Researcher: A tyrosine stands out at this site, the first of two neighbours in a short helix of the target, a SWIM-type domain-containing protein. The binder is an 87-residue minibinder.

The target: MRLYYKDIKNLLKESYLSSGRDYFNKGKVRNVSINKSHAKSEVVGSSVYRVKLEYDGPFLSGKCSCPAFVYYGPCKHMAATGFALIDLDRKEYRSSMCPGYVDEQTLLERFLLKKTNKELISIIVRLGDQHPEIFEELEDEEYEQFTQSKFSKSENYV

The starting binder: GIEFEVKSFEEVLKVFEKLKEQNIVKIQPVLENVVNIYFPGGPARIDAREGKKPKLILLDMNEKEAKKLFKKYKELREELEKLIIKQ

Folding the sequences together gives this model.
Amino acid sequence: MRLYYKDIKNLLKESYLSSGRDYFNKGKVRNVSINKSHAKSEVVGSSVYRVKLEYDGPFLSGKCSCPAFVYYGPCKHMAATGFALIDLDRKEYRSSMCPGYVDEQTLLERFLLKKTNKELISIIVRLGDQHPEIFEELEDEEYEQFTQSKFSKSENYV
Amino acid sequence: GIEFEVKSFEEVLKVFEKLKEQNIVKIQPVLENVVNIYFPGGPARIDAREGKKPKLILLDMNEKEAKKLFKKYKELREELEKLIIKQ
Repeated sequence: MRLYYKDIKNLLKESYLSSGRDYFNKGKVRNVSINKSHAKSEVVGSSVYRVKLEYDGPFLSGKCSCPAFVYYGPCKHMAATGFALIDLDRKEYRSSMCPGYVDEQTLLERFLLKKTNKELISIIVRLGDQHPEIFEELEDEEYEQFTQSKFSKSENYV
Repeated sequence: GIEFEVKSFEEVLKVFEKLKEQNIVKIQPVLENVVNIYFPGGPARIDAREGKKPKLILLDMNEKEAKKLFKKYKELREELEKLIIKQ
């Protein structure tokens, strides 16, 4: 099972990310076990809580034994476990590095680096057509400002 | 999160079961009458716990994000509008 920060952000879009990162940074995530489709951990809070994160196809989901999961849904303990998985994946990648080994992400980066800006834009637009949710991230503050600036600029000075 | 009071837990769940069949969402039972719904863009929740009116909750979404979700899933919006209790 491999997670990116985006996957945790999509599961928990608010302050739980900050609290979850703090829990991870303070060493409160322990006994992490990982397989292809799920990961389990223990998170030390007011009690020891059991966490499971899993993929079912493209969907990241999970559960926690804490009361907040039952009452409010995905919780900071799930976020903390997510950050621990990202950290473990990064450490395993570094420790497994050997001459000639190249993972799929590195191969993709090398392929994209050979592309011109025009070609990269074409790839992104095509992927966005197939995966419209990508455009939802472009409707962040920076993109909205660009869109408004384009429509509201005056070109009257010569 | 944005909350909508709904007419029926079971009817709202049926809408999301249709989306599950289309591989658009994952459905996770939490309690007998509490269900988490996972989209690629974020979670939602159906909550009909005893002593409370049934609600559909778009977890960690503002109004703008919810509009984008409903724009992307037009059938979802149309069916949910029939089940949301208007003030």

Modeller: That is target Tyr71, near a strand carrying Ser61 and loops carrying Phe59 and Lys13. Every structure and binding change here is computed, with no measurement to confirm it. The reference is the best design so far.

Researcher: Binder Leu59 grazes target Tyr72 and Pro74. Following Leu59 to Trp, how does binding compare?

Modeller: It is predicted to be worse than the reference. No reliable pose emerges; the indole may be too bulky here.

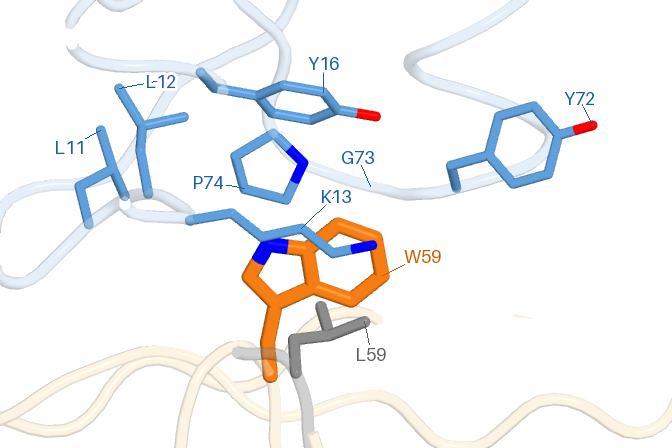
Leu59 to Trp near target Tyr72 and Pro74, with the old side chain gray, the new one orange and target residues blue. In every panel, a dashed line is a polar contact in that particular model; the text counts only contacts that most of the models share.

Researcher: Binder Lys26 forms a salt bridge with target Glu54 and hydrogen-bonds to Ser61, Gly42 skims Asn10 and Lys13, and Arg45 bonds to the backbone of Phe69 and Val70. Is Lys26 to Thr, Gly42 to Gln and Arg45 to Leu tighter or looser?

Modeller: Far looser in the prediction, with an uncertain pose. Losing two long, positive hydrogen-bond donors may hurt, but the three changes cannot be separated.

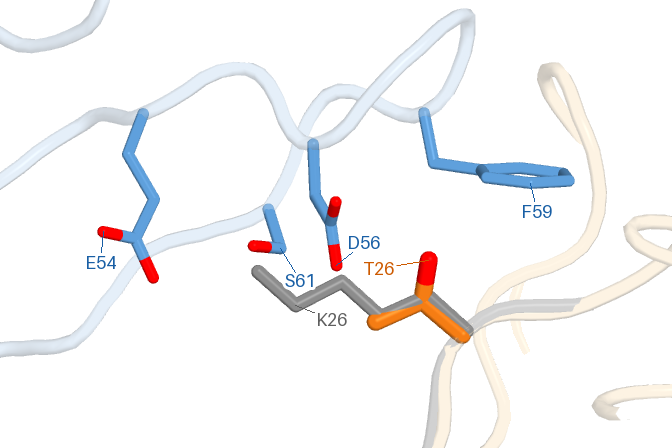
Lys26 to Thr, overlaid on the earlier pose, near target Glu54 and Ser61.

Researcher: Binder Val25 just brushes target Phe59. If I introduce Val25 to Tyr, does binding go down?

Modeller: Yes, predicted binding drops sharply, and the placement is unclear. This loop may lack room for a ring.

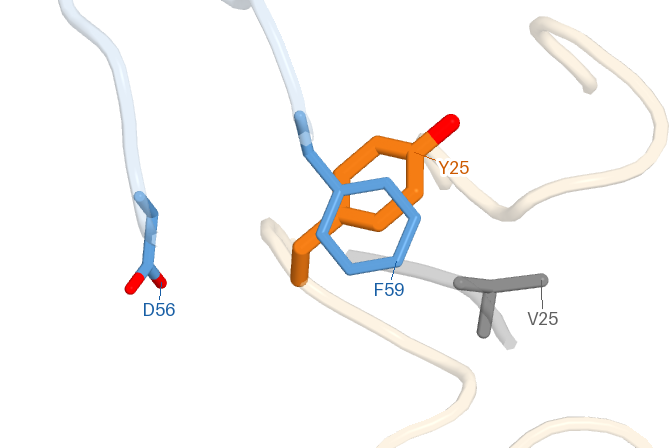
Val25 to Tyr, overlaid on the earlier pose, near target Asp56 and Phe59.

Researcher: Binder Tyr38 rests on target Leu11 and Ser61 and hydrogen-bonds to the Gly62 backbone. How does Tyr38 to Met compare?

Modeller: Much worse, computationally, with no dependable pose. Methionine offers neither the flat ring nor the hydroxyl, and probably both help.

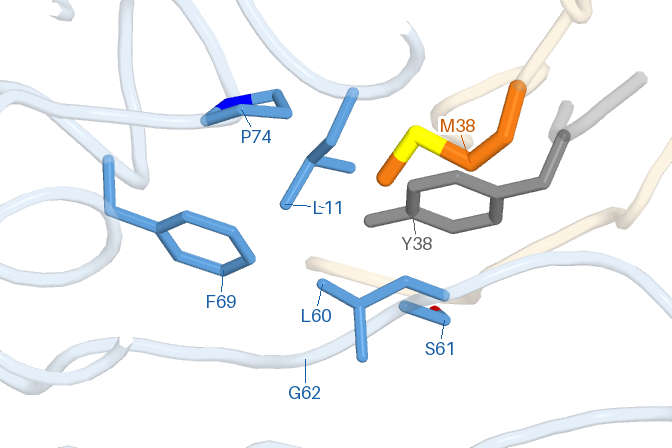
Tyr38 to Met near target Leu11, Ser61 and Gly62.

Researcher: Binder Pro43 sits against target Leu11. Is Pro43 to Glu tighter or looser?

Modeller: Much looser is the prediction, and the pose is unresolved. A charge likely suits leucine poorly, and the loop loses proline's stiffness.

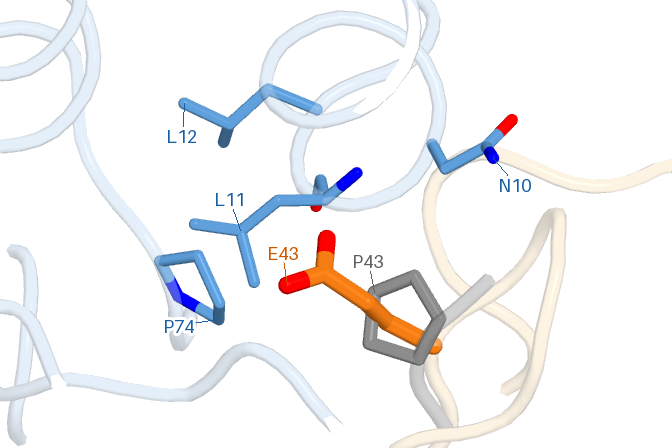
Pro43 to Glu, overlaid on the earlier pose, near target Leu11 and Pro74.

Researcher: Binder Ile24 and Val25 graze target Phe59, while Arg49 lies on Tyr71 and bonds to its backbone. With Ile24 to Leu, Val25 to Ile and Arg49 to Asn, does binding fall?

Modeller: Yes, it is expected to fall, and no trustworthy pose appears. Asparagine may not reach Tyr71, though the other changes could contribute.

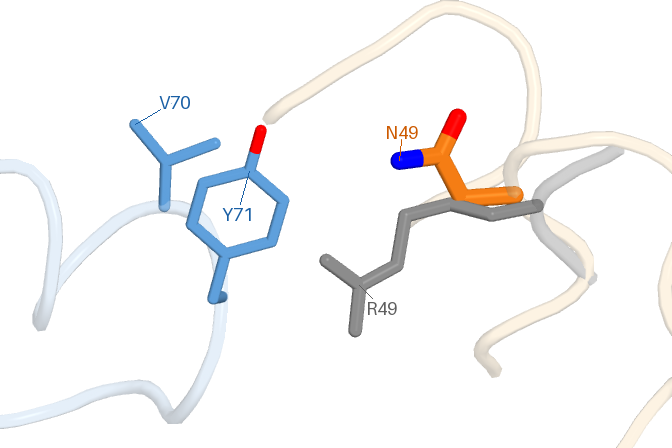
Arg49 to Asn near target Val70 and Tyr71.

Researcher: Back to binder Pro43, on target Leu11. How does Pro43 to Asp fare?

Modeller: Far worse than the reference in the model, again without a clear pose. Both acids fare alike, suggesting this spot favors a nonpolar or rigid residue.

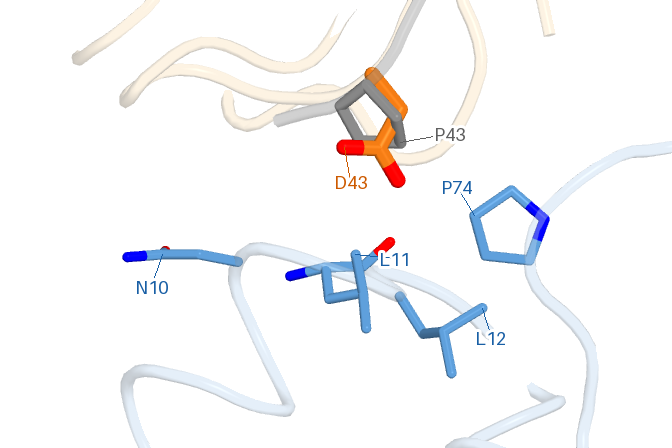
Pro43 to Asp, overlaid on the earlier pose, near target Leu11 and Pro74.

Researcher: Is Arg49 to Ser alone, at the contact with target Tyr71, tighter or looser?

Modeller: Looser, as predicted, with a doubtful placement. Serine, like asparagine, probably lacks the length to lie along that ring.

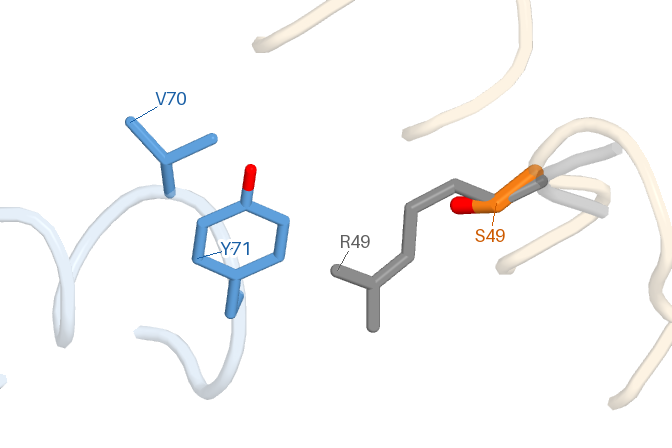
Arg49 to Ser near target Val70 and Tyr71.

Researcher: Does Leu59 to Pro, at the light contact with target Tyr72 and Pro74, lower binding?

Modeller: Yes, modelled binding drops, and the pose is unsettled. Proline may distort the loop; leucine seems to fit better than either replacement.

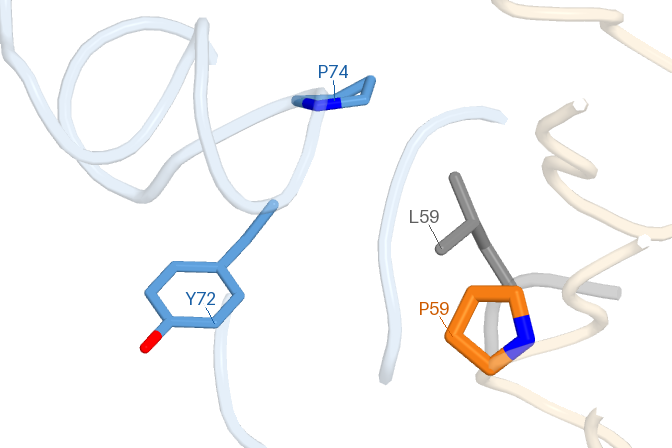
Leu59 to Pro near target Tyr72 and Pro74.

Researcher: The backbone of binder Gly41 hydrogen-bonds to target Lys13. How does Gly41 to His compare?

Modeller: It is predicted to bind comparably. His41 only skims target Asn10, but binder Asp60 gains a bond to the Lys13 backbone, perhaps compensating. The starting design remains the reference.

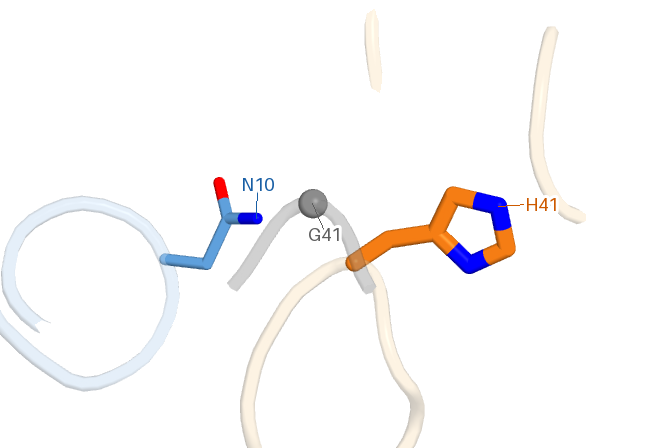
Gly41 to His near target Asn10.

Researcher: Binder Phe39 has only a faint contact with target Phe59. Is Phe39 to Met tighter or looser?

Modeller: Tighter, by prediction, so it becomes the reference. Met39 merely grazes target Asn10 and Phe59, but the pose shifts. Binder Asn23 meets target Pro58, and Lys26 trades Glu54, Asp56 and Ser61 packing for Gly57 and a bond to the Phe59 backbone. A flexible side chain may let the binder settle differently.

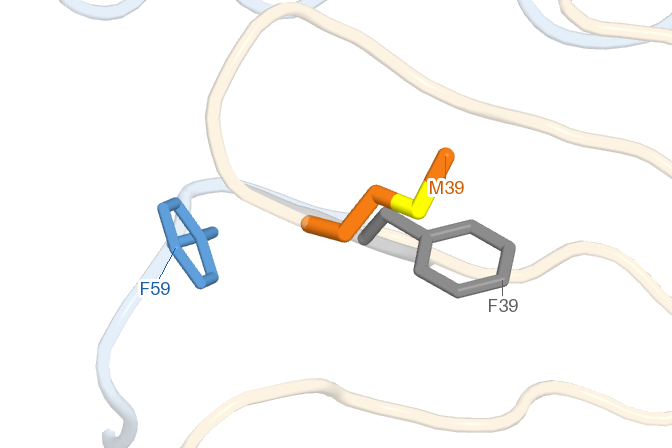
Phe39 to Met near target Phe59.

Researcher: Binder Asp60 now leans on target Leu12 and Lys13, bonding to the latter's backbone. With Asp60 to Asn, does binding go down?

Modeller: No, it is predicted to rise, and this change is kept too. Asn60 retains the packing and bonds to the target's Leu11 backbone instead, plausibly because an amide can donate to a carbonyl, which a carboxylate cannot. Binder Lys26 returns to Glu54 and Ser61, and Asn23 leaves Pro58.

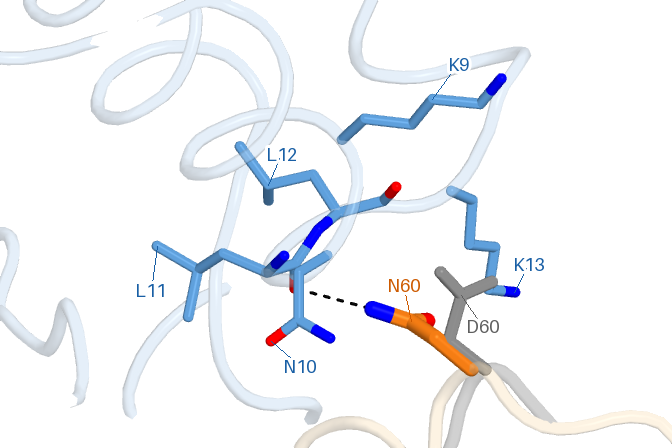
Asp60 to Asn near target Leu11, Leu12 and Lys13.

Researcher: Binder Asn36, on a strand, lightly touches target Phe69, Gly73 and Pro74. How does Asn36 to Tyr compare?

Modeller: It is computed to bind worse. Tyr36 bonds to the backbone of target Phe69, Val70 and Gly73 and packs against the last two. However, binder Arg45 gives up its Phe69 and Val70 bonds for one to Tyr71, so the gain may partly be an exchange.

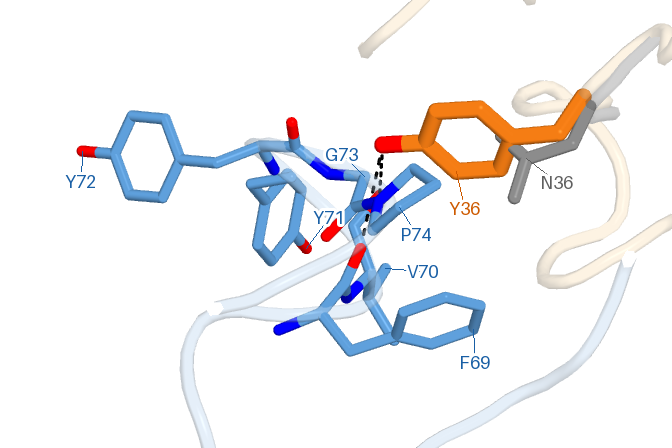
Asn36 to Tyr near target Phe69, Val70 and Gly73.

Researcher: Binder Lys26 holds target Glu54 and Ser61, Asn36 grazes the Gly73 region, and Asn60 bonds to Leu11. Is Lys26 to Arg, Asn36 to Met and Asn60 to Gln tighter or looser?

Modeller: Looser, in the model. Arg26 pairs with both target Glu54 and Asp56, and Met36 lies against Gly73 and Pro74, but Gln60 loses Leu11 and Leu12. That loss may outweigh the gains, though no change is isolated.

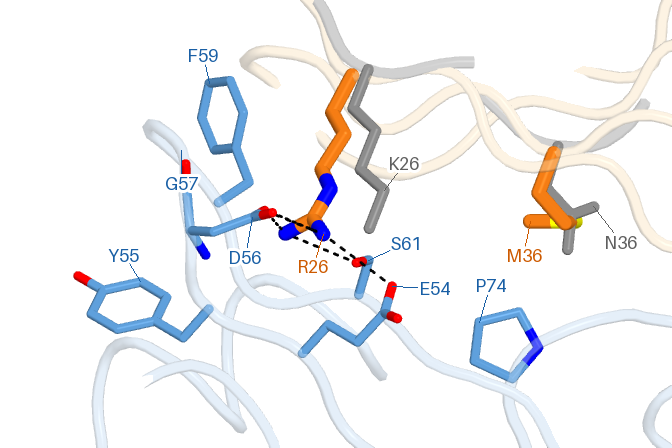
Lys26 to Arg and Asn36 to Met near target Glu54, Asp56 and Pro74.

Researcher: Binder Leu59 still skims target Tyr72 and Pro74. On this reference, does Leu59 to Trp reduce binding?

Modeller: Yes, predicted binding drops again. This time Trp59 packs against target Lys13, Gly73 and Pro74, so the contacts do not explain the loss.

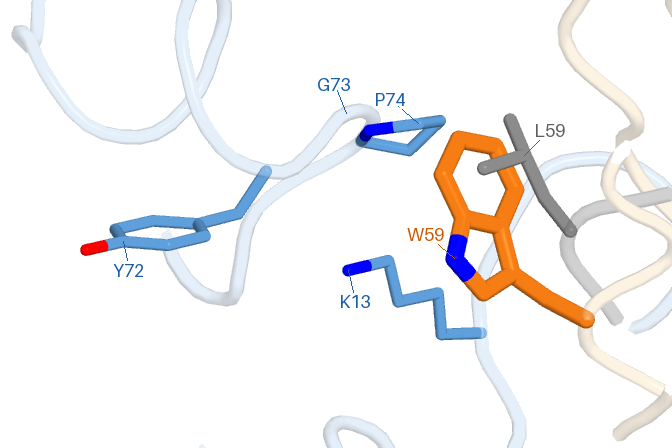
Leu59 to Trp near target Lys13, Gly73 and Pro74.

Researcher: Binder Asn36 grazes target Phe69, Gly73 and Pro74, Pro40 rests on Phe59, and Ile57 has no lasting target contact. How does Asn36 to Tyr with Pro40 to Glu and Ile57 to Val compare?

Modeller: It is predicted to bind far better and becomes the reference. Tyr36 again takes over Arg45's backbone partners, Glu40 stays on target Phe59, and Val57 remains out of contact. Binder Asn23, Val34 and Pro43 gain target Pro58, Tyr71 and Pro74 respectively, while Asn60 loses Leu12. Since Tyr36 alone fares worse, one or both companion changes matter, perhaps by adjusting how the binder sits.

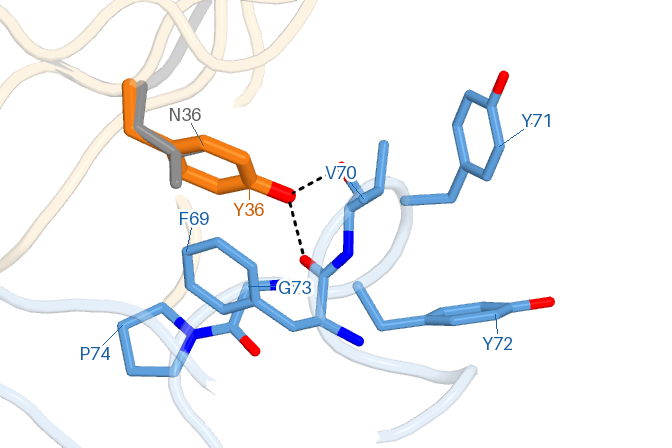
Asn36 to Tyr near target Phe69, Val70 and Gly73.

Researcher: Which design is best overall?

Modeller: That candidate, with a confidently modelled interface and far better predicted binding than the start. It carries Phe39 to Met, Asp60 to Asn, Asn36 to Tyr, Pro40 to Glu and Ile57 to Val.

Its sequence: GIEFEVKSFEEVLKVFEKLKEQNIVKIQPVLENVVYIYMEGGPARIDAREGKKPKLVLLNMNEKEAKKLFKKYKELREELEKLIIKQ

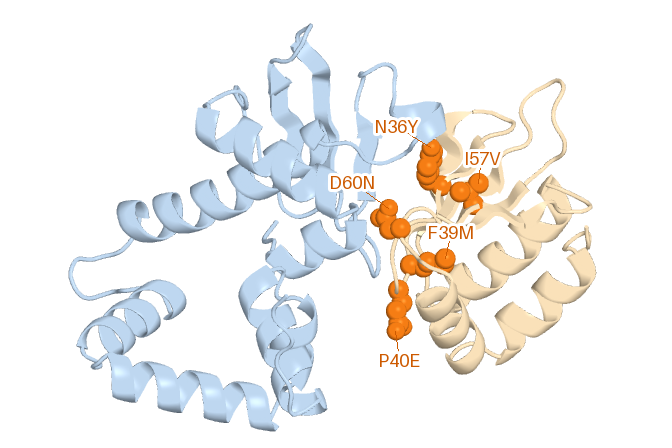
The final complex, target pale blue and binder pale orange, with side chains that differ from the start as orange spheres.

Researcher: What does this target want from a binder?

Modeller: The predictions favor nonpolar packing combined with hydrogen bonds to exposed target backbone. On the binder, that means Tyr38 against target Leu11 and Gly62, Pro43 on Leu11 and Pro74, a long Arg49 along Tyr71, and a short amide at 60 for the Leu11 backbone. Flexible methionine is preferred to phenylalanine at 39. In the final model, positive Lys26 also meets target Glu54 and Asp56, and Val30 and Leu31 cover Val70. Tyr36 engages the backbone around Phe69 to Gly73, but is favored only alongside the changes at 40 and 57.

The predictions disfavor acids at binder position 43, methionine at 38, short side chains at 49, tyrosine at 25, and tryptophan or proline at 59, even where the larger residue adds contacts.